# A nanobody against the UPF0102 protein U2P91_02715

## The starting interface

The target is U2P91_02715, a UPF0102 protein from Eubacteriales, or possibly one domain of it. The binder is a 120-residue nanobody. Every structure and binding outcome described here is computed, and none is measured.

Target sequence: MKTHNLKKGKAGEALAVTFLENINHRICQMNYKKPSGEIDLITQDGDTLVFVEVKYRKNLDYGYPREAVNRAKQKRIAKTALWYLKEKQLDDVSVRFDVIEIYYGLDGEQVINHFENAFSF

Starting nanobody: QVQLQESGGGLVQAGGSLRLSCAASGSLSSFRLVGWYRQAPGKQRELLASIFSDGDTDYADSVKDRFTISRDNAKNTVYLQINSLKPEDTAVYYCNSLGPGDEDANGLYWGQGTQVTVSS

Predicted structure:
Amino acid sequence: MKTHNLKKGKAGEALAVTFLENINHRICQMNYKKPSGEIDLITQDGDTLVFVEVKYRKNLDYGYPREAVNRAKQKRIAKTALWYLKEKQLDDVSVRFDVIEIYYGLDGEQVINHFENAFSF
Amino acid sequence: QVQLQESGGGLVQAGGSLRLSCAASGSLSSFRLVGWYRQAPGKQRELLASIFSDGDTDYADSVKDRFTISRDNAKNTVYLQINSLKPEDTAVYYCNSLGPGDEDANGLYWGQGTQVTVSS
Repeated sequence: MKTHNLKKGKAGEALAVTFLENINHRICQMNYKKPSGEIDLITQDGDTLVFVEVKYRKNLDYGYPREAVNRAKQKRIAKTALWYLKEKQLDDVSVRFDVIEIYYGLDGEQVINHFENAFSF
Repeated sequence: QVQLQESGGGLVQAGGSLRLSCAASGSLSSFRLVGWYRQAPGKQRELLASIFSDGDTDYADSVKDRFTISRDNAKNTVYLQINSLKPEDTAVYYCNSLGPGDEDANGLYWGQGTQVTVSS
């Protein structure tokens, strides 16, 4: 049943939103989609606009989500970010690309790791 | 600080071509992603094309048949070739780049623009 996979992605995003709000990010948009790609979360951290990729594994059967966002995915996110900036007419903004890594450890404890400025194109 | 300077604009007859240049005064390694845009009077800024440091490109559908973005690493410059120009291409053309900013962020850097005017 495909519904379980869709909920997996949304559960990860909900956890990331809560985490980022607790460290004073303001959520600007979720699931921003363009033909160039998709951005999971767009937030404001002070004066910095942050484009966030959420990596989520509910269990470890598929390995840890620490695997780097591959270069092709990074480029798609960056292109999509350019479209967002044009759509919102944002000319004078600092930008950052972050990764939120979420998984459950061997004891079932929830682990959330935040990697600021994680992309290298 | 990185500064971007566009050049190559001017007055051209319909059907003509121009090659616009986007040159940086800082290290070109700061250019991870360069975008070319235009803004006609009274209109919103329009993204035309983008290019990554490794040459990967993307185009707006409206211009992909007439415009070509390229880069020359030896000259630290990104180009936009604009062909078969029409009066509706009249605009100020801007480049921008994502590159290193202060501390924990990337900076979004814009040039000041170059005017392209296409006469009938």

Residues are numbered sequentially along each chain, without an antibody numbering scheme.

The nanobody covers a helix of the target and the strand beside it. On the helix, binder Leu33 rests against Ala78 and Leu82, Leu47 against Leu82 and Trp83, and Phe52 against Lys75, Ala78 and Lys79. Phe52 and binder Arg32 also reach the target's terminal Phe121. Asp54 and Asp56 of CDR2 form salt bridges with target Lys75.

CDR3 meets the strand, where its Leu98 lies against target Val95 and Phe97 and its Asn106 pairs backbones with Val95. Framework residues Arg45 and Trp110 hold Asp91 in the adjoining target loop. Each step changes the working design, the best one found so far, and is judged against it.

## CDR3 and the target strand

Step 1 is N106W, which presumably makes the binder superior to the starting design at binding the target. Asn106 touches target Val95 and hydrogen-bonds to Asn117. Tryptophan gives up that polar bond but keeps the backbone pairing with Val95, and its broad ring covers Val95, Phe97 and Phe121. Burying this hydrophobic patch appears to be worth more than the lost bond. N106W enters the working design.

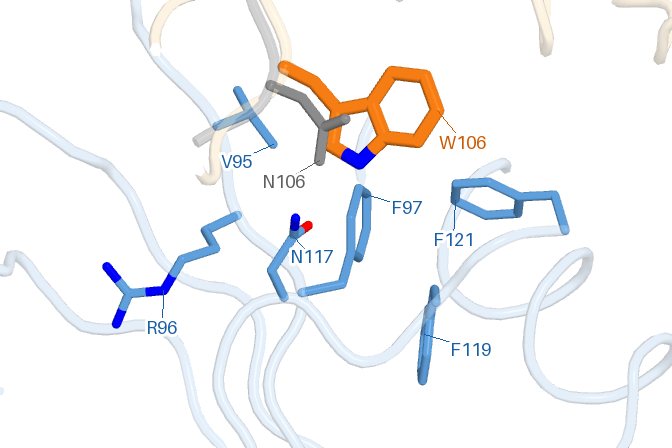
N106W near target Val95, Phe97, Asn117 and Phe121, with the old side chain gray, the new one orange and target residues blue. Each close-up shows one of several predicted models, with close polar atoms joined by dashes; the text follows the consensus of the predictions, so the two can differ.

Step 2, S50T/D104Y, is classed by the prediction as affinity-reducing. Binder position 50 only grazes target Lys79 and Leu82, and position 104 only grazes Arg96 and Asn117, both before and after. Binder Leu108 gains a backbone hydrogen bond with target Val93, so the contacts do not account for the decline. The pair is dropped.

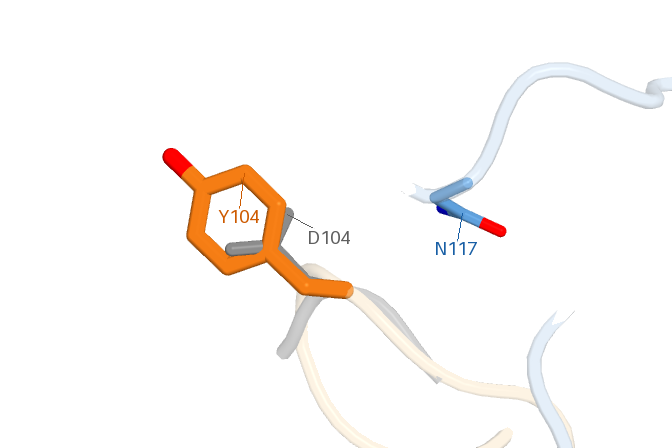
D104Y beside target Asn117.

## The helix face and its borders

Step 3 is L33Y/D104T. Relative to the working design, it makes the predicted interaction much weaker, and the nanobody has no reliable placement on the target. Binder Leu33 normally fits against Ala78 and Leu82 of the target helix, where a longer, rigid tyrosine may lack room. Asp104 has little contact to lose, though its replacement could still contribute. Neither change is kept.

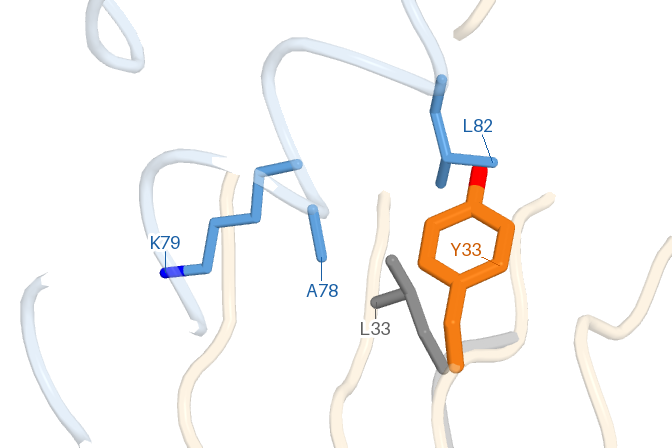
L33Y near target Ala78, Lys79 and Leu82, with the variant laid onto the earlier design's pose.

Once D54S/L98I/D104K is made in step 4, the modelled interaction is severely undermined and its geometry becomes uncertain. Serine removes the charge that pairs binder Asp54 with target Lys75. Isoleucine branches closer to the backbone than Leu98 does, which may spoil the fit against target Val95 and Phe97. These effects cannot be separated from that of Lys104, and all are discarded.

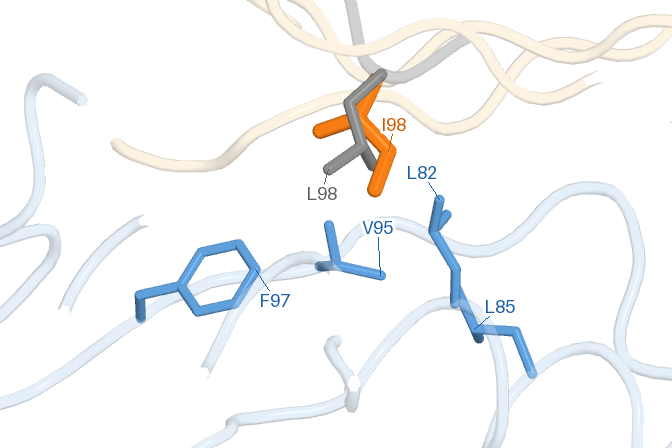
L98I among target Leu82, Leu85, Val95 and Phe97.

In step 5, predicted binding by the F52W/G107S variant trails far behind the working design, with no dependable arrangement of the complex. Binder Phe52 sits among target Lys75, Lys79 and Phe121, a space that may be too tight for tryptophan. Gly107 only brushes target Val93, but glycine permits backbone angles that serine disfavors. Either could be responsible, and the working design stays as it is.

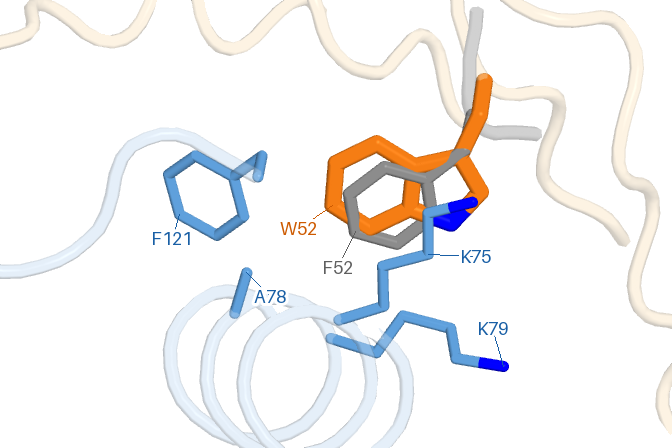
F52W near target Lys75, Ala78, Lys79 and Phe121.

Step 6 is D56E, which presumably makes the binder inferior to the working design. In the current model, binder Asp56 leans on target Lys75 while forming a salt bridge with Lys79. Glutamate, one methylene longer, keeps the Lys75 contact but moves the salt bridge to that same lysine. Since the charge is unchanged, reach and geometry seem to matter here. Aspartate stays.

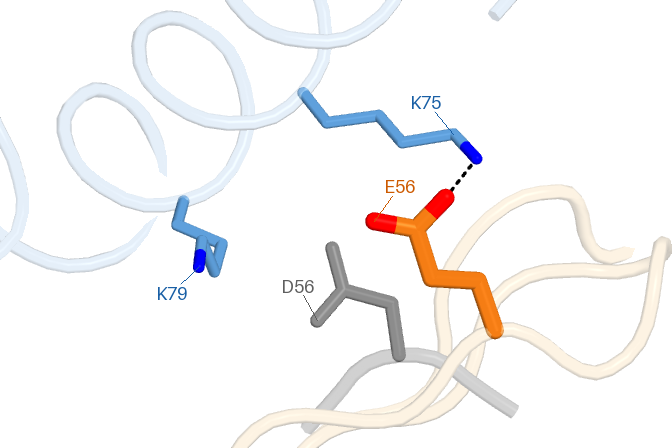
D56E beside target Lys75 and Lys79.

Step 7, L98R/D104V, falls into the strongly affinity-reducing class by prediction, and the model cannot place it with confidence. Binder Leu98 faces the nonpolar target residues Val95 and Phe97. Arginine would bring a charge that is costly to bury, a likelier cause than valine at the peripheral position 104, although neither is tested alone. Both are rejected.

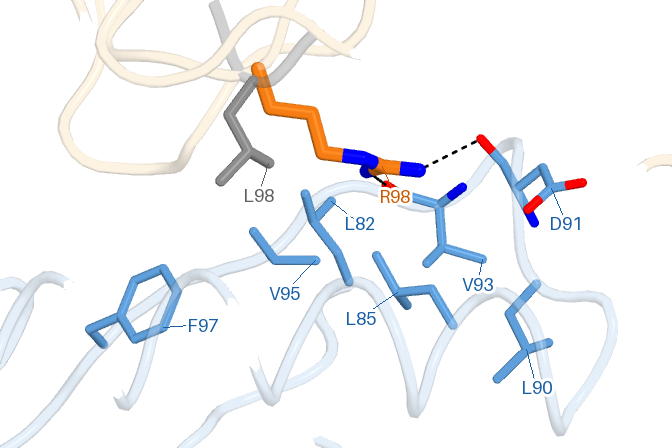
L98R near target Leu82, Leu85, Asp91, Val95 and Phe97.

Step 8 is L33Y/D104S/G107K, which makes the computed interaction much weaker than that of the working design and leaves no trustworthy binding mode. Tyrosine again replaces the leucine facing target Ala78 and Leu82. The repeat of step 3's result strengthens the suspicion of crowding, but the new serine and lysine could also disturb CDR3. Nothing is carried forward.

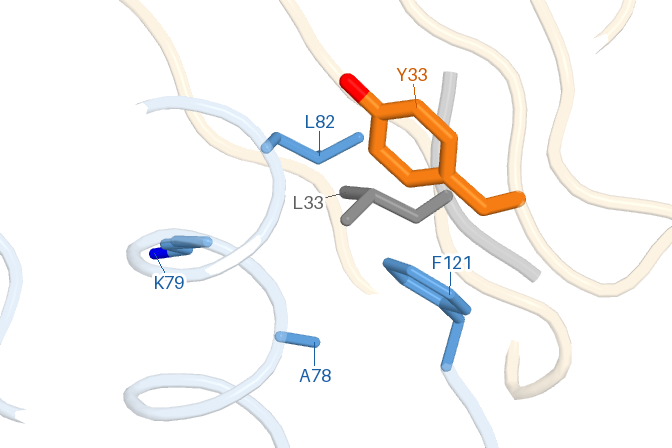
L33Y beside target Ala78, Lys79, Leu82 and Phe121.

## The strand edge and the CDR2 rim

Once A105Y is made in step 9, the predicted interaction is undermined. Binder Ala105 lies at the fringe of target Ser94, Val95 and Asn117, whereas tyrosine settles against Arg96. Binder Leu108 also gains a backbone hydrogen bond with target Val93. These additions do not explain the result, and they show that more contact need not mean a better design. Alanine is retained.

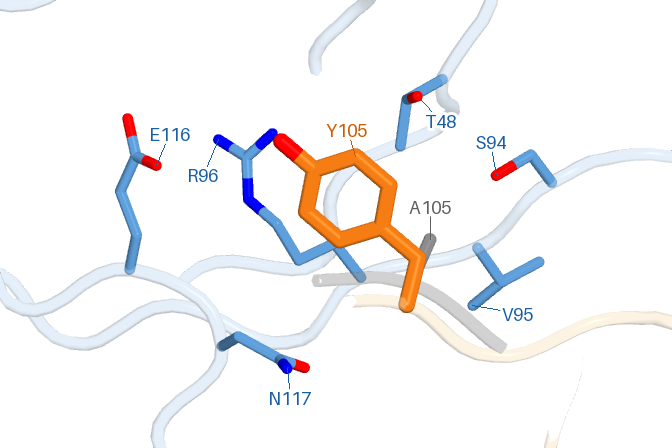
A105Y near target Ser94, Val95, Arg96 and Asn117.

In step 10, modelled binding by the D54W/W106Q/G107Y variant falls far short of the working design, and no clear docking position emerges. The binder loses the Asp54 charge facing target Lys75, the Trp106 ring covering Val95, Phe97 and Phe121, and the flexibility of Gly107. Step 1 suggests that losing the ring is costly, but its share is unknown. The variant is set aside.

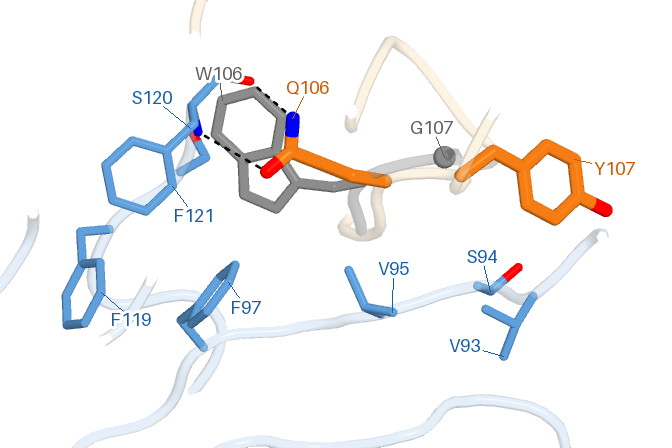
W106Q and G107Y near target Val93, Val95, Phe97 and Phe121.

Step 11 is D56Y/N96K, which presumably makes the binder far inferior to the working design, and its position on the target is unresolved. Tyrosine cannot replace the salt bridge from binder Asp56 to target Lys79. Binder Asn96 lies just within reach of target Leu82, so lysine there would put a charge near a hydrophobic surface. Both changes may hurt, and neither is adopted.

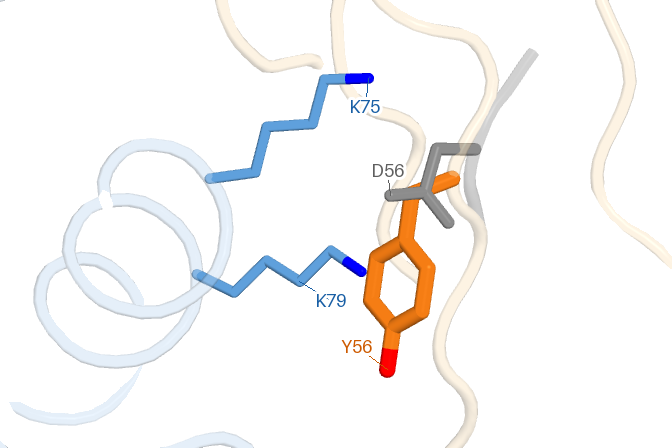
D56Y near target Lys75 and Lys79, with the variant laid onto the earlier design's pose.

Step 12, R32K/F52E/D104S, is predicted to be sharply affinity-reducing and yields no credible model of the complex. Binder Arg32 and Phe52 both rest against target Phe121. Lysine lacks arginine's flat guanidinium group, and glutamate, though opposite in charge to target Lys75 and Lys79, offers little nonpolar cover for their stems. Lost packing is a plausible cause, with Ser104's part unknown. The working design stands.

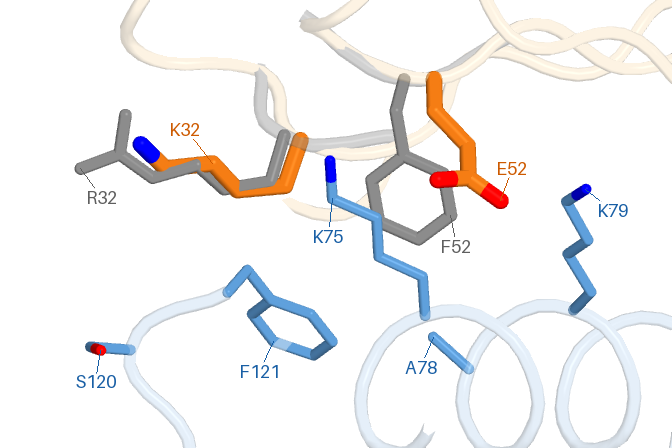
F52E and R32K near target Lys75, Lys79 and Phe121.

## The CDR3 tip and the helix contacts

Step 13 is G101A/D104R. Relative to the working design, it makes the predicted interaction stronger. Binder position 101 has no persistent target contact as either residue, and Arg104 skims target Arg96 and Asn117 just as aspartate does. The contacts therefore offer no explanation, although an effect on loop shape is conceivable. Both changes join N106W in the working design.

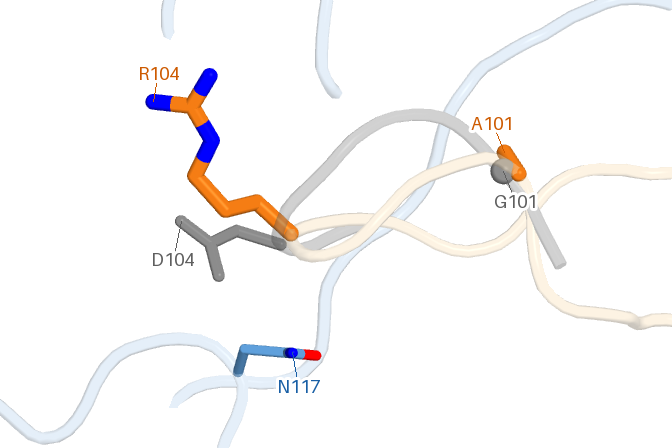
D104R and G101A, with target Asn117.

Once F52L/D102N/A105Y is made in step 14, the modelled interaction is greatly strengthened. Binder Leu52 keeps phenylalanine's contacts with target Lys75, Lys79 and Phe121 but lets go of Ala78. Asn102 comes just within reach of target Asn117, and Tyr105 lies against Ser94. Elsewhere, binder Leu98 gains packing with target Leu82 and Val95, while Asp56 loses a salt bridge to Lys75 and Leu108 leaves Leu85.

The smaller leucine may let the hydrophobic center seat more closely, but no change is isolated. A105Y, unfavorable alone in step 9, now meets a different target residue, so its effect may depend on its neighbors. All three changes are carried forward.

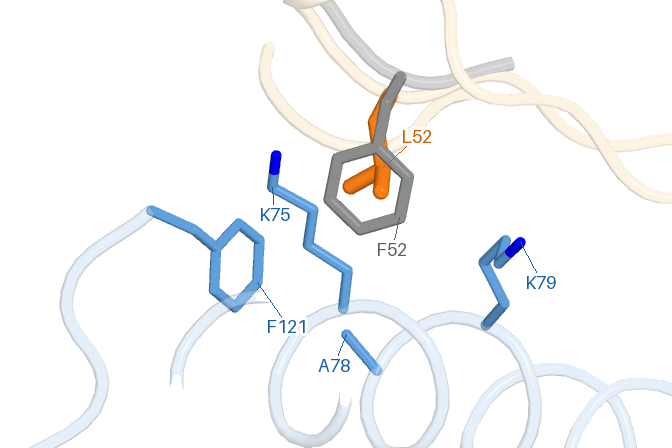
F52L near target Lys75, Ala78, Lys79 and Phe121.

In step 15, computed binding by the T57I/Y105L/G107Y variant lags far behind the working design. Binder position 57 remains marginal to target Lys79. Position 105 moves from target Ser94 to Thr48 and Arg96, and Tyr107 rests on Val93 and hydrogen-bonds to Asp92. Binder Trp106 gains a hydrogen bond to target Asn117, but Leu98 loses Val95. Gains at the edge may thus come at the center's expense. The changes are dropped.

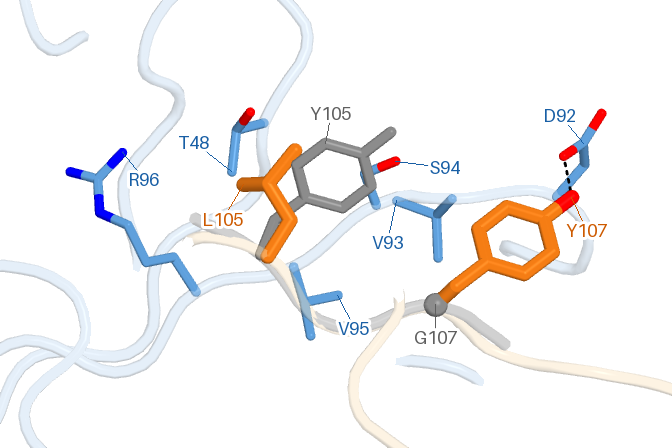
Y105L and G107Y near target Thr48, Asp92, Val93, Ser94 and Arg96.

Step 16 is G35Y/Y59F, which presumably makes the binder inferior to the working design. Binder Tyr35 presses against target Leu82, which glycine hardly reaches, and Leu108 regains target Leu85. Phe59 loses tyrosine's faint contact with target Trp83. The contacts give no clear reason for the setback, and the pair is not kept.

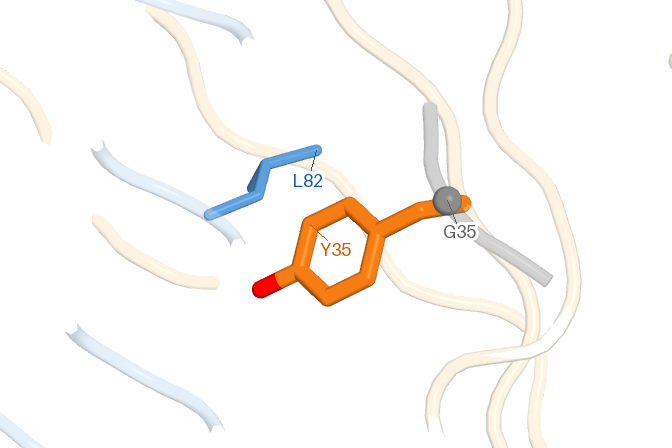
G35Y beside target Leu82.

Step 17, L33F/D56P/L98I, is classed by the prediction as strongly affinity-reducing, with no settled position on the target. It reshapes binder Leu33, which meets target Ala78, Lys79 and Leu82, and Leu98, which meets Leu82, Val95 and Phe97. Proline also removes Asp56's salt bridge to target Lys79 and constrains the CDR2 backbone. Any of these could explain the loss, and none is retained.

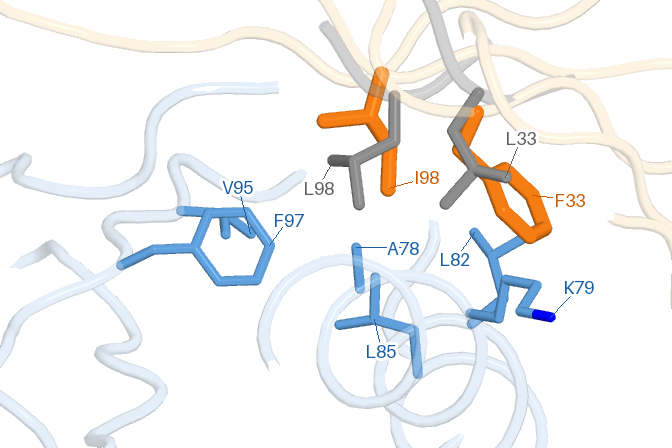
L98I and L33F near target Ala78, Leu82, Val95 and Phe97, with the variant laid onto the earlier design's pose.

## The whole interface

The best design is that of step 14, carrying F52L/G101A/D102N/D104R/A105Y/N106W. It is predicted to bind far better than the starting nanobody, with a confidently modelled interface.

Final nanobody: QVQLQESGGGLVQAGGSLRLSCAASGSLSSFRLVGWYRQAPGKQRELLASILSDGDTDYADSVKDRFTISRDNAKNTVYLQINSLKPEDTAVYYCNSLGPANERYWGLYWGQGTQVTVSS

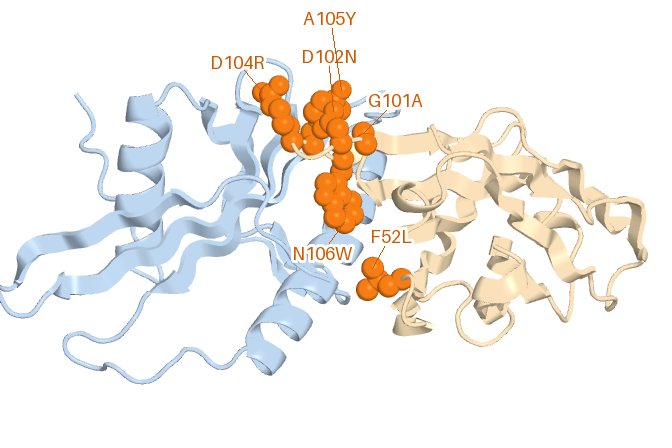
The final complex, with the target pale blue, the binder pale orange and side chains that differ from the start as orange spheres.

The predictions favor nonpolar cover for the target surface running from Leu82 through Val95 and Phe97 to Phe121. The clearest preference is for tryptophan over asparagine at binder position 106, with its backbone paired to Val95. Leucines at 33, 47, 52 and 98 complete the packing.

Around this center, the favored design matches the target's charges. Binder Asp54 pairs with Lys75, Asp56 with Lys79, and Arg45 with Asp91, which Trp110 also holds. At position 56, aspartate is preferred to glutamate. Binder Arg32 caps target Phe121, and Asp58 hydrogen-bonds to Trp83. Ala101, Asn102, Arg104 and Tyr105 in CDR3 are supported only in combination.

The predictions argue against aromatic rings at binder position 33, tryptophan or glutamate at 52, isoleucine or arginine at 98, and any tested replacement of Asp54 or Gly107, though all of these come from combined changes. They also give little support to adding bulk at the rim simply to make more contact.